Scientist: The target is a helix-turn-helix transcriptional regulator from Bacillales: MYKVGKCLLLDLLNKRRMTQNDLAIELGVSRQRVNALVHNRAVMSFETALNISKILHCDMEELYEVVEVSSE

The starting nanobody, numbered sequentially, is: QVQLQESGGGLVQPGGSLRLSCTASESNRDIRIMGWYRQISGKERELVARIGILVGATDYSDSVKGRFTITRDNTKNTVYLQMNSLKRGDTAVYYCNALLVVGDSSSDIWGQGTQVTVSS

Predicted structure:
């Protein structure tokens, strides 16, 4: 089983010299919404992750640490 | 190279209106956000208004909300700032800005600035 861990969006934005507000404008969402994603207070929907990956020119899997969870 | 061509500044009385325009030198899908910042003499450059080229989402500073409106015409690579109910405190140099994103890199492009003076 897999689950998402730490959101890596802040690191990706910093590498691109983009602000959270820049991303909010491109997505058409509030600054507070982007801030919540950056700080793991919310988890991205599939559609949000897809749009962010296209905006940042990265793979969707790069947006989160992926943690394997044993179902044993 | 993308260059920004600004127009529309000038002198106006308090309560008056001006419309700024800013045209990008080429149609370029790497341009993601355009807008204006201003520099009031003796202060740091501050956001006025920005608009997303794709979605059209806007961002305004609190000091201009309800008085200024940013719009876009993507067919002309142009954004407009309608400035109404101008106050003496709006006197500044207004700089057009464009955020370009190419691959996993971004950069800001700035216009030369246009003076807006609000005085009786």
């Amino acid at each position: 089983m897999y689950k998402v861990g730490k959101c890596l969006l802040l690191d990706l934005l910093n590498k691109r010299r983009m602000t959270q507000n820049d991303l909010a404008i491109e997505l058409g969402v509030s600054r507070q919404r982007v801030n919540a994603l950056v700080h793991n207070r919310a988890v991205m929907s599939f559609e949000t992750a897809l749009n962010i990956s296209k905006i940042l020119h990265c793979d969707m899997e790069e947006l989160y640490e992926v943690v394997e969870v044993s179902s044993e | 190279q993308v260059q920004l061509q600004e127009s529309g500044g000038g002198l106006v009385q308090p309560g008056g209106s001006l419309r700024l325009s800013c045209t990008a030198s080429e149609s370029n899908r790497d341009i993601r956000i355009m807008g204006w910042y201003r520099q009031i003499s003796g202060k740091e450059r501050e956001l006025v208004a920005r608009i997303g080229i794709l979605v059209g989402a806007t961002d305004y500073s609190d000091s201009v909300k309800g008085r200024f409106t940013i719009t876009r015409d993507n067919t002309k690579n142009t954004v407009y700032l309608q400035m109404n109910s101008l106050k003496r405190g709006d006197t500044a140099v207004y700089y057009c800005n464009a955020l370009l994103v190419v691959g996993d890199s971004s950069s800001d492009i700035w216009g030369q600035g246009t003076q807006v003076t609000v005085s009786s």

All structures and effects here come from prediction, with no binding measured.

The first mutant has S105->D and D108->N in CDR3. S105 only brushes target R16, and D108 has no steady contact. What happens?

Colleague: Predicted binding is stronger, and this becomes the parent. D105 forms a salt bridge with target R17, while N108 makes no lasting contact. The new charge pair probably helps, though the substitutions come together.

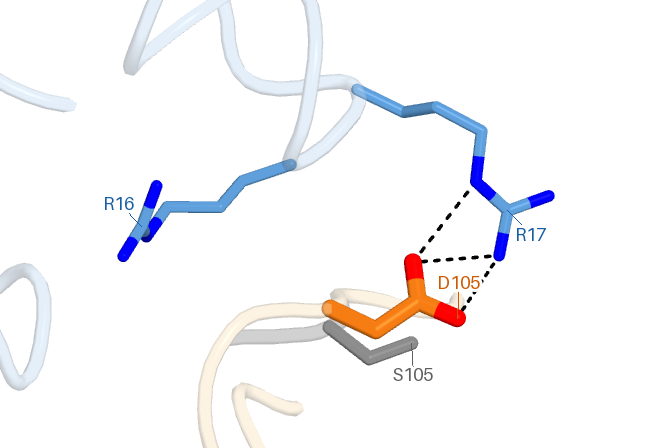
S105->D beside target R16 and R17, with the old side chain gray, the new one orange and target residues blue. Throughout, dashed lines are the polar contacts of just the one model drawn; the text counts only contacts that most of the models share.

Scientist: What about R50->G and I51->E in CDR2, with D105->S? R50 pairs with target D22 and lies against I25, which binder I51 grazes. D105 pairs with target R17.

Colleague: The combination is computed to be very unfavorable. No reliable complex emerges, plausibly because salt bridges are removed from both loops.

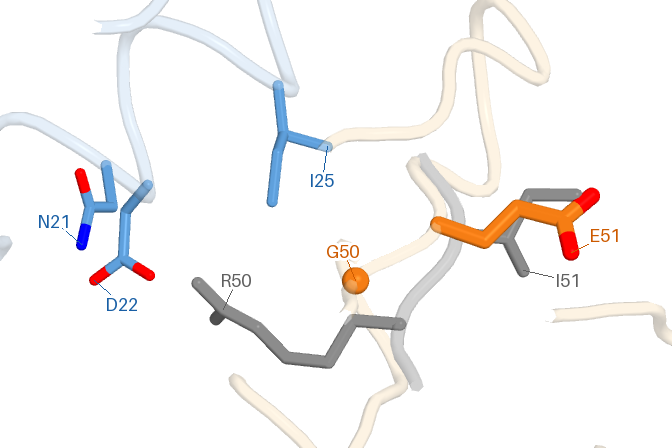
R50->G and I51->E near target N21, D22 and I25.

Scientist: And R50->K with V55->I? Lysine keeps the charge that faces target D22, and V55 in CDR2 skims target E26 and G28.

Colleague: The modelled interaction gets much weaker. K50 retains the D22 salt bridge and I25 packing, and I55 reaches target L27. Binder S106 loses its backbone-to-backbone hydrogen bond with target R16, but the contacts don't fully explain the drop.

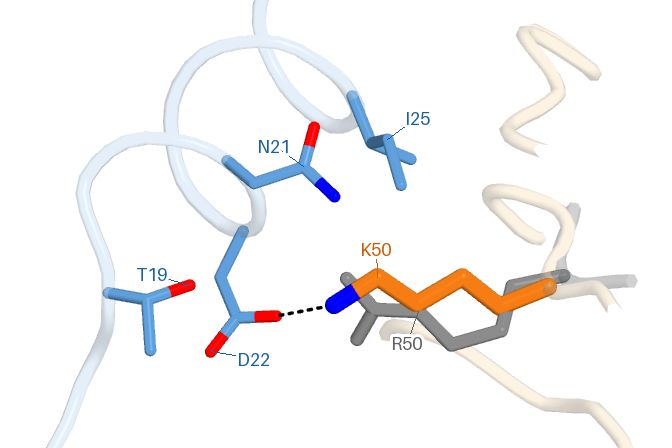
R50->K near target T19, N21, D22 and I25.

Scientist: Next is R50->H, again opposite target D22, with S106->D. S106 in CDR3 hydrogen-bonds with target R16 and R17, largely through their backbone.

Colleague: Predicted binding is far weaker, with no dependable placement. Histidine is shorter than arginine and mostly neutral, and aspartate may fit poorly against backbone carbonyls. Either could be responsible.

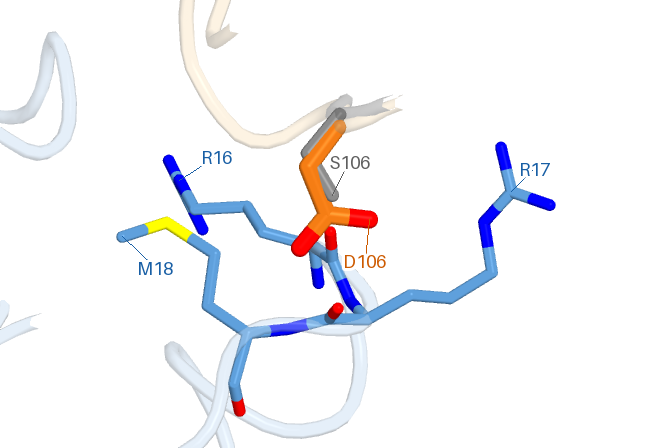
S106->D near target R16, R17 and M18, with the mutant overlaid on the parent's pose.

Scientist: How do G103->P and S106->P fare? G103 in CDR3 lightly touches target L56 and H57, and S106 bonds to the R16–R17 stretch.

Colleague: They are computed to be strongly unfavorable, and the binder's position becomes uncertain. Proline restricts the backbone and has no amide hydrogen to donate, which could disrupt the loop's pairing with the target.

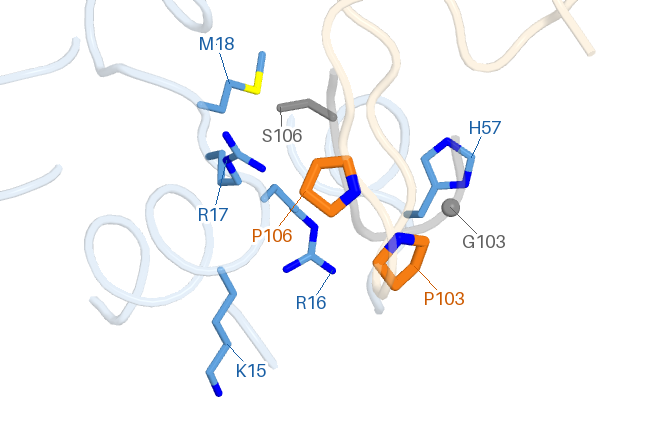
S106->P and G103->P near target K15, R16, R17, M18 and H57.

Scientist: Consider V55->A with L99->M. V55 grazes target E26 and G28, and L99 in CDR3 rests on target D22.

Colleague: The modelled interaction gets weaker. A55 only skims target I25 through G28, and M99 still meets D22. Binder V101 loses its packing on target M18, so CDR3 may have shifted.

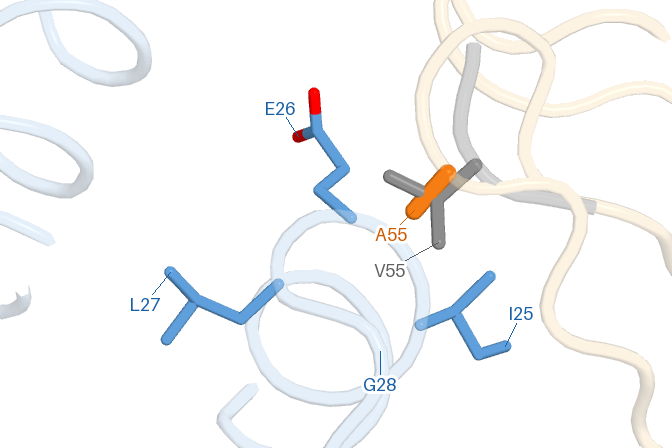
V55->A beside target I25, E26, L27 and G28.

Scientist: What of V55->T, at that same light contact, with D105->S, at the salt bridge to target R17?

Colleague: Predicted binding is much weaker, and no convincing pose appears. Losing the charge pair may contribute, but the starting design has S105 and does dock, so that alone seems insufficient.

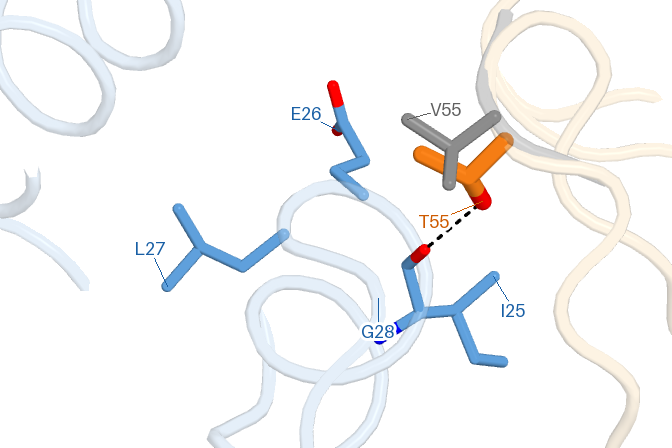
V55->T beside target I25, E26, L27 and G28.

Scientist: Now take G103->D and D104->Q in CDR3. G103 brushes target L56 and H57, and D104 lies against target R16.

Colleague: This pair is computed to be favorable and gives the new parent. The backbone of D103 hydrogen-bonds to target H57. Q104 stays against R16 and bonds to the H57 backbone, and binder R32 also gains a bond to H57. These links likely secure the loop.

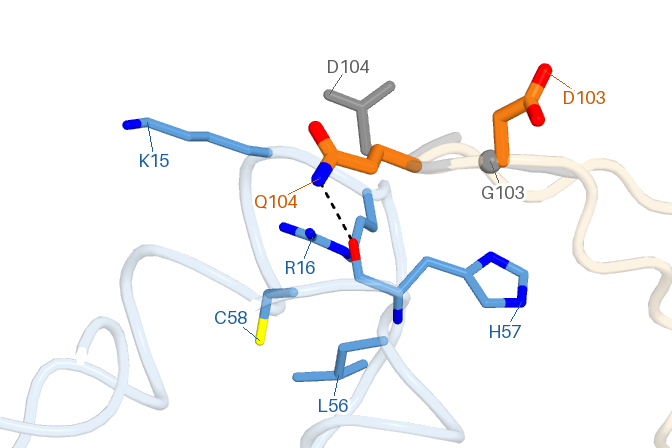
D104->Q and G103->D near target K15, R16, L56, H57 and C58.

Scientist: And I51->L with S106->P? I51 just reaches target I25, while S106 hydrogen-bonds with target R16 and R17.

Colleague: The modelled interaction gets far weaker. L51 still grazes I25, but P106 merely packs where serine made hydrogen bonds, the likely cost. Binder Q104 gains contacts, while R50, V101 and D103 lose some.

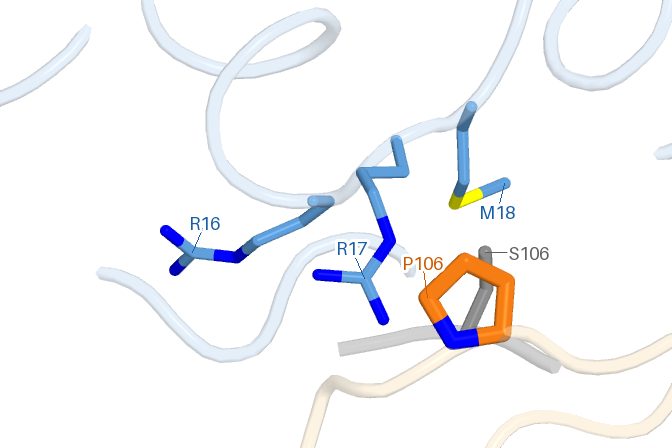
S106->P against target R16, R17 and M18.

Scientist: In CDR1, what do R32->N and I33->M do? R32 forms a salt bridge with target E26 and bonds to target H57 and the I55 backbone. I33 covers target D22, I25 and E26.

Colleague: Predicted binding is much weaker. M33 keeps those neighbors and N32 hydrogen-bonds to E26 and I55, but the salt bridge is gone. Despite new packing elsewhere, binder R50 and A57 leave target I25, and binder D59 loses its bond to target N21, suggesting the nanobody shifts.

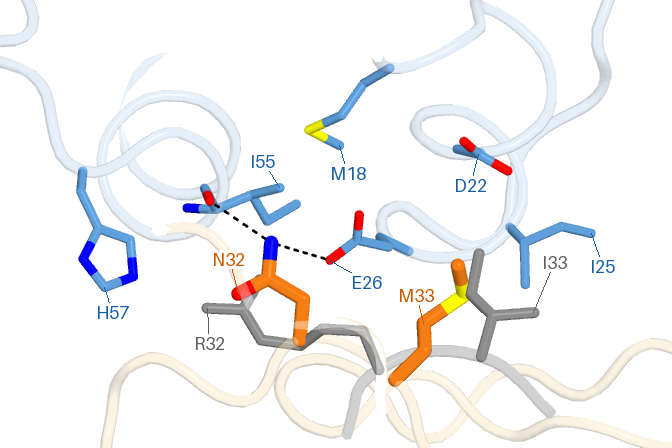
R32->N and I33->M near target M18, D22, I25, E26, I55 and H57.

Scientist: Then there is A57->P in CDR2, with L99->F. A57 sits on target I25, and L99 on target D22.

Colleague: Together they are computed to be highly unfavorable, leaving no trustworthy complex. Proline might distort CDR2, or phenylalanine might crowd the target helix.

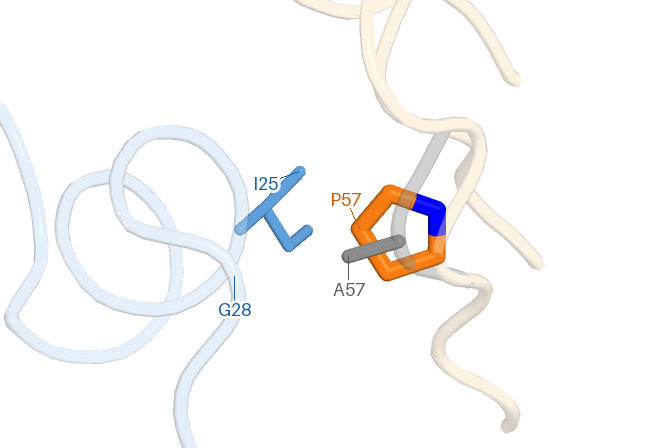
A57->P near target I25 and G28.

Scientist: What about R32->M with Q104->K? R32 pairs with target E26, and Q104 touches target R16 and the H57 backbone.

Colleague: The modelled interaction gets much weaker. M32 packs on target M18, D22 and E26 without a salt bridge. K104 finds target E62 but puts positive charge beside R16. Repulsion and the lost E26 pairing probably outweigh that gain.

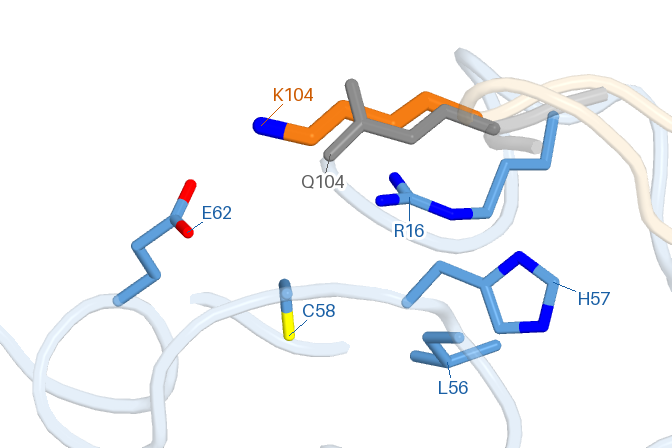
Q104->K near target R16, L56, H57, C58 and E62.

Scientist: How about I33->P with R50->Y? Both original residues contact target D22 and I25, and I33 also meets E26.

Colleague: Predicted binding is far weaker, with no credible docking. Tyrosine cannot replace arginine's charge, and proline may reshape CDR1, so both loops could lose their hold on this helix.

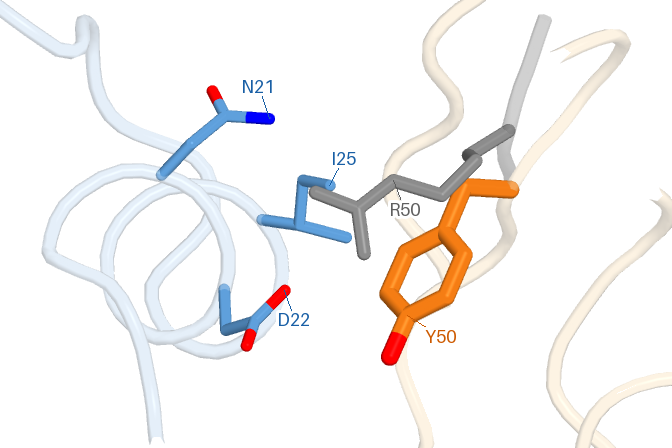
R50->Y near target N21, D22 and I25.

Scientist: Take L54->E, A57->Y and V101->I. L54 in CDR2 has no steady contact, A57 rests on target I25, and V101 in CDR3 on target M18.

Colleague: The modelled interaction gets stronger, making this the parent. Y57 spreads across target I25, G28 and V29 and hydrogen-bonds to the V29 backbone. I101 stays on M18, and E54 makes no lasting contact. Binder R32 loses its bonds to target I55 and H57, but the tyrosine's wider coverage plausibly compensates.

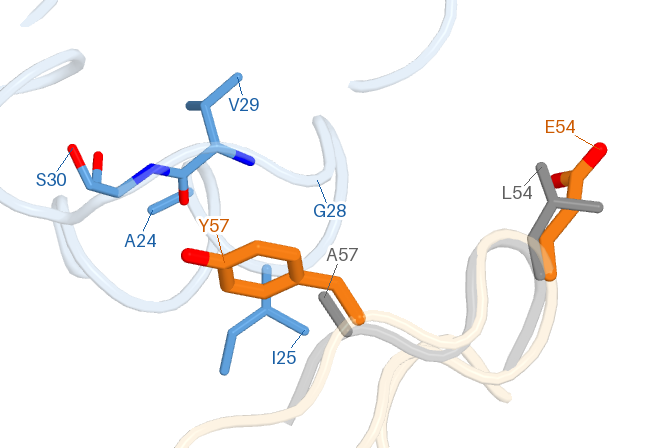
A57->Y and L54->E near target A24, I25, G28, V29 and S30.

Scientist: And L99->K with I101->H, where leucine packs on target D22 and isoleucine on target M18?

Colleague: That is computed to be unfavorable. Both keep their packing, K99 adds a salt bridge with D22, and H101 bonds to target E26. Stripping water from these polar groups may cost more than the new bonds return.

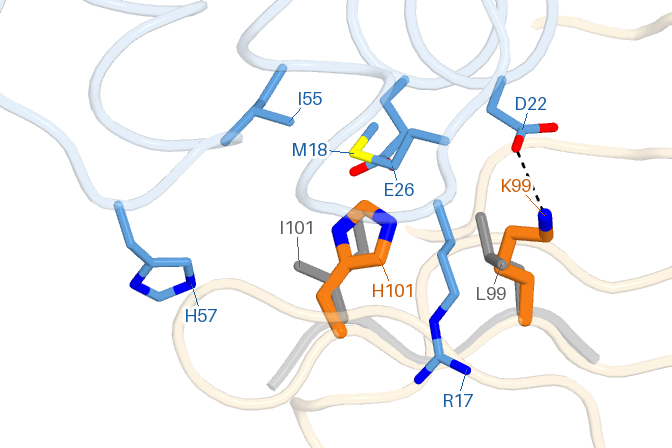
I101->H and L99->K near target R17, M18, D22, E26, I55 and H57.

Scientist: What follows from I33->F with Y57->L? I33 lies over target D22, I25 and E26, and Y57 over target I25, G28 and V29.

Colleague: Predicted binding is much weaker, and the pose is unresolved. Leucine lacks tyrosine's ring and hydroxyl, but alanine allows docking there, so crowding by F33 may also matter.

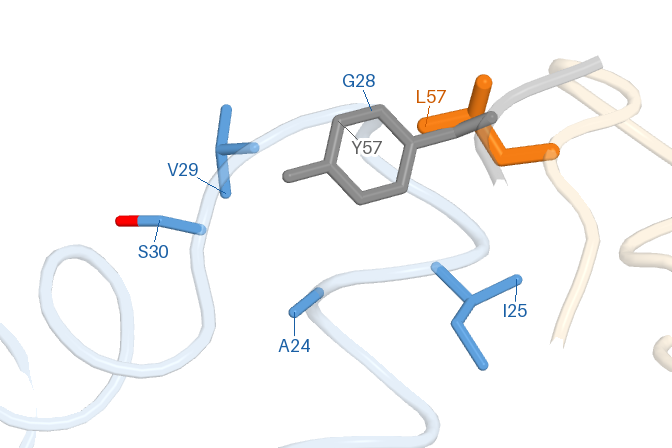
Y57->L near target A24, I25, G28, V29 and S30.

Scientist: And Y57->N with I101->E, replacing the residues on target I25, G28 and V29 and on target M18?

Colleague: The modelled interaction gets far weaker. N57 retains only the G28 contact. E101 still touches M18 but brings negative charge near target E26, so lost packing and repulsion probably both contribute.

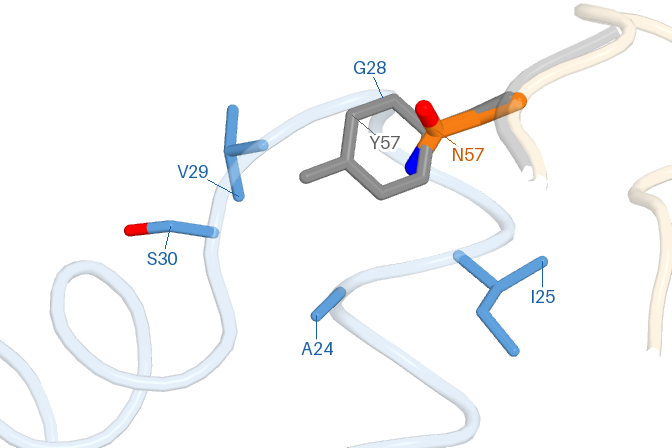
Y57->N near target A24, I25, G28, V29 and S30.

Scientist: Which design is best overall?

Colleague: The one combining L54->E, A57->Y, V101->I, G103->D, D104->Q, S105->D and D108->N. Its interface is confidently modelled, and predicted binding is far stronger than at the start: QVQLQESGGGLVQPGGSLRLSCTASESNRDIRIMGWYRQISGKERELVARIGIEVGYTDYSDSVKGRFTITRDNTKNTVYLQMNSLKRGDTAVYYCNALLIVDQDSSNIWGQGTQVTVSS

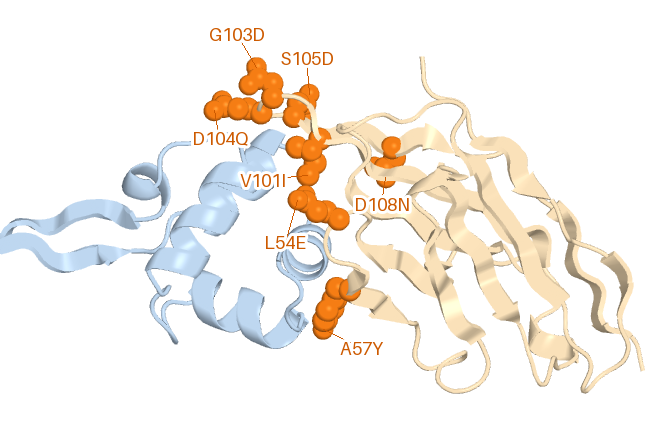
The whole final complex, with the target pale blue, the binder pale orange and side chains differing from the start as orange spheres.

Scientist: What does this target want from a binder?

Colleague: The predictions favor arginines at binder positions 32 and 50, facing target E26 and D22. Around them go the aliphatic I33, L99 and I101, covering target M18, D22, I25 and E26. Binder Y57 extends that coverage to target G28 and V29, and binder D59 hydrogen-bonds to target N21.

In CDR3, they favor a neutral, polar Q104 between target R16 and H57, an acidic D105 for target R17, and a small S106 bonding to the R16–R17 backbone.

They disfavor mutants that replace either arginine, put proline in the contact loops, make positions 99 and 101 polar, or set like charges beside target R16 or E26. Since substitutions always come in groups here, each individual preference remains an inference.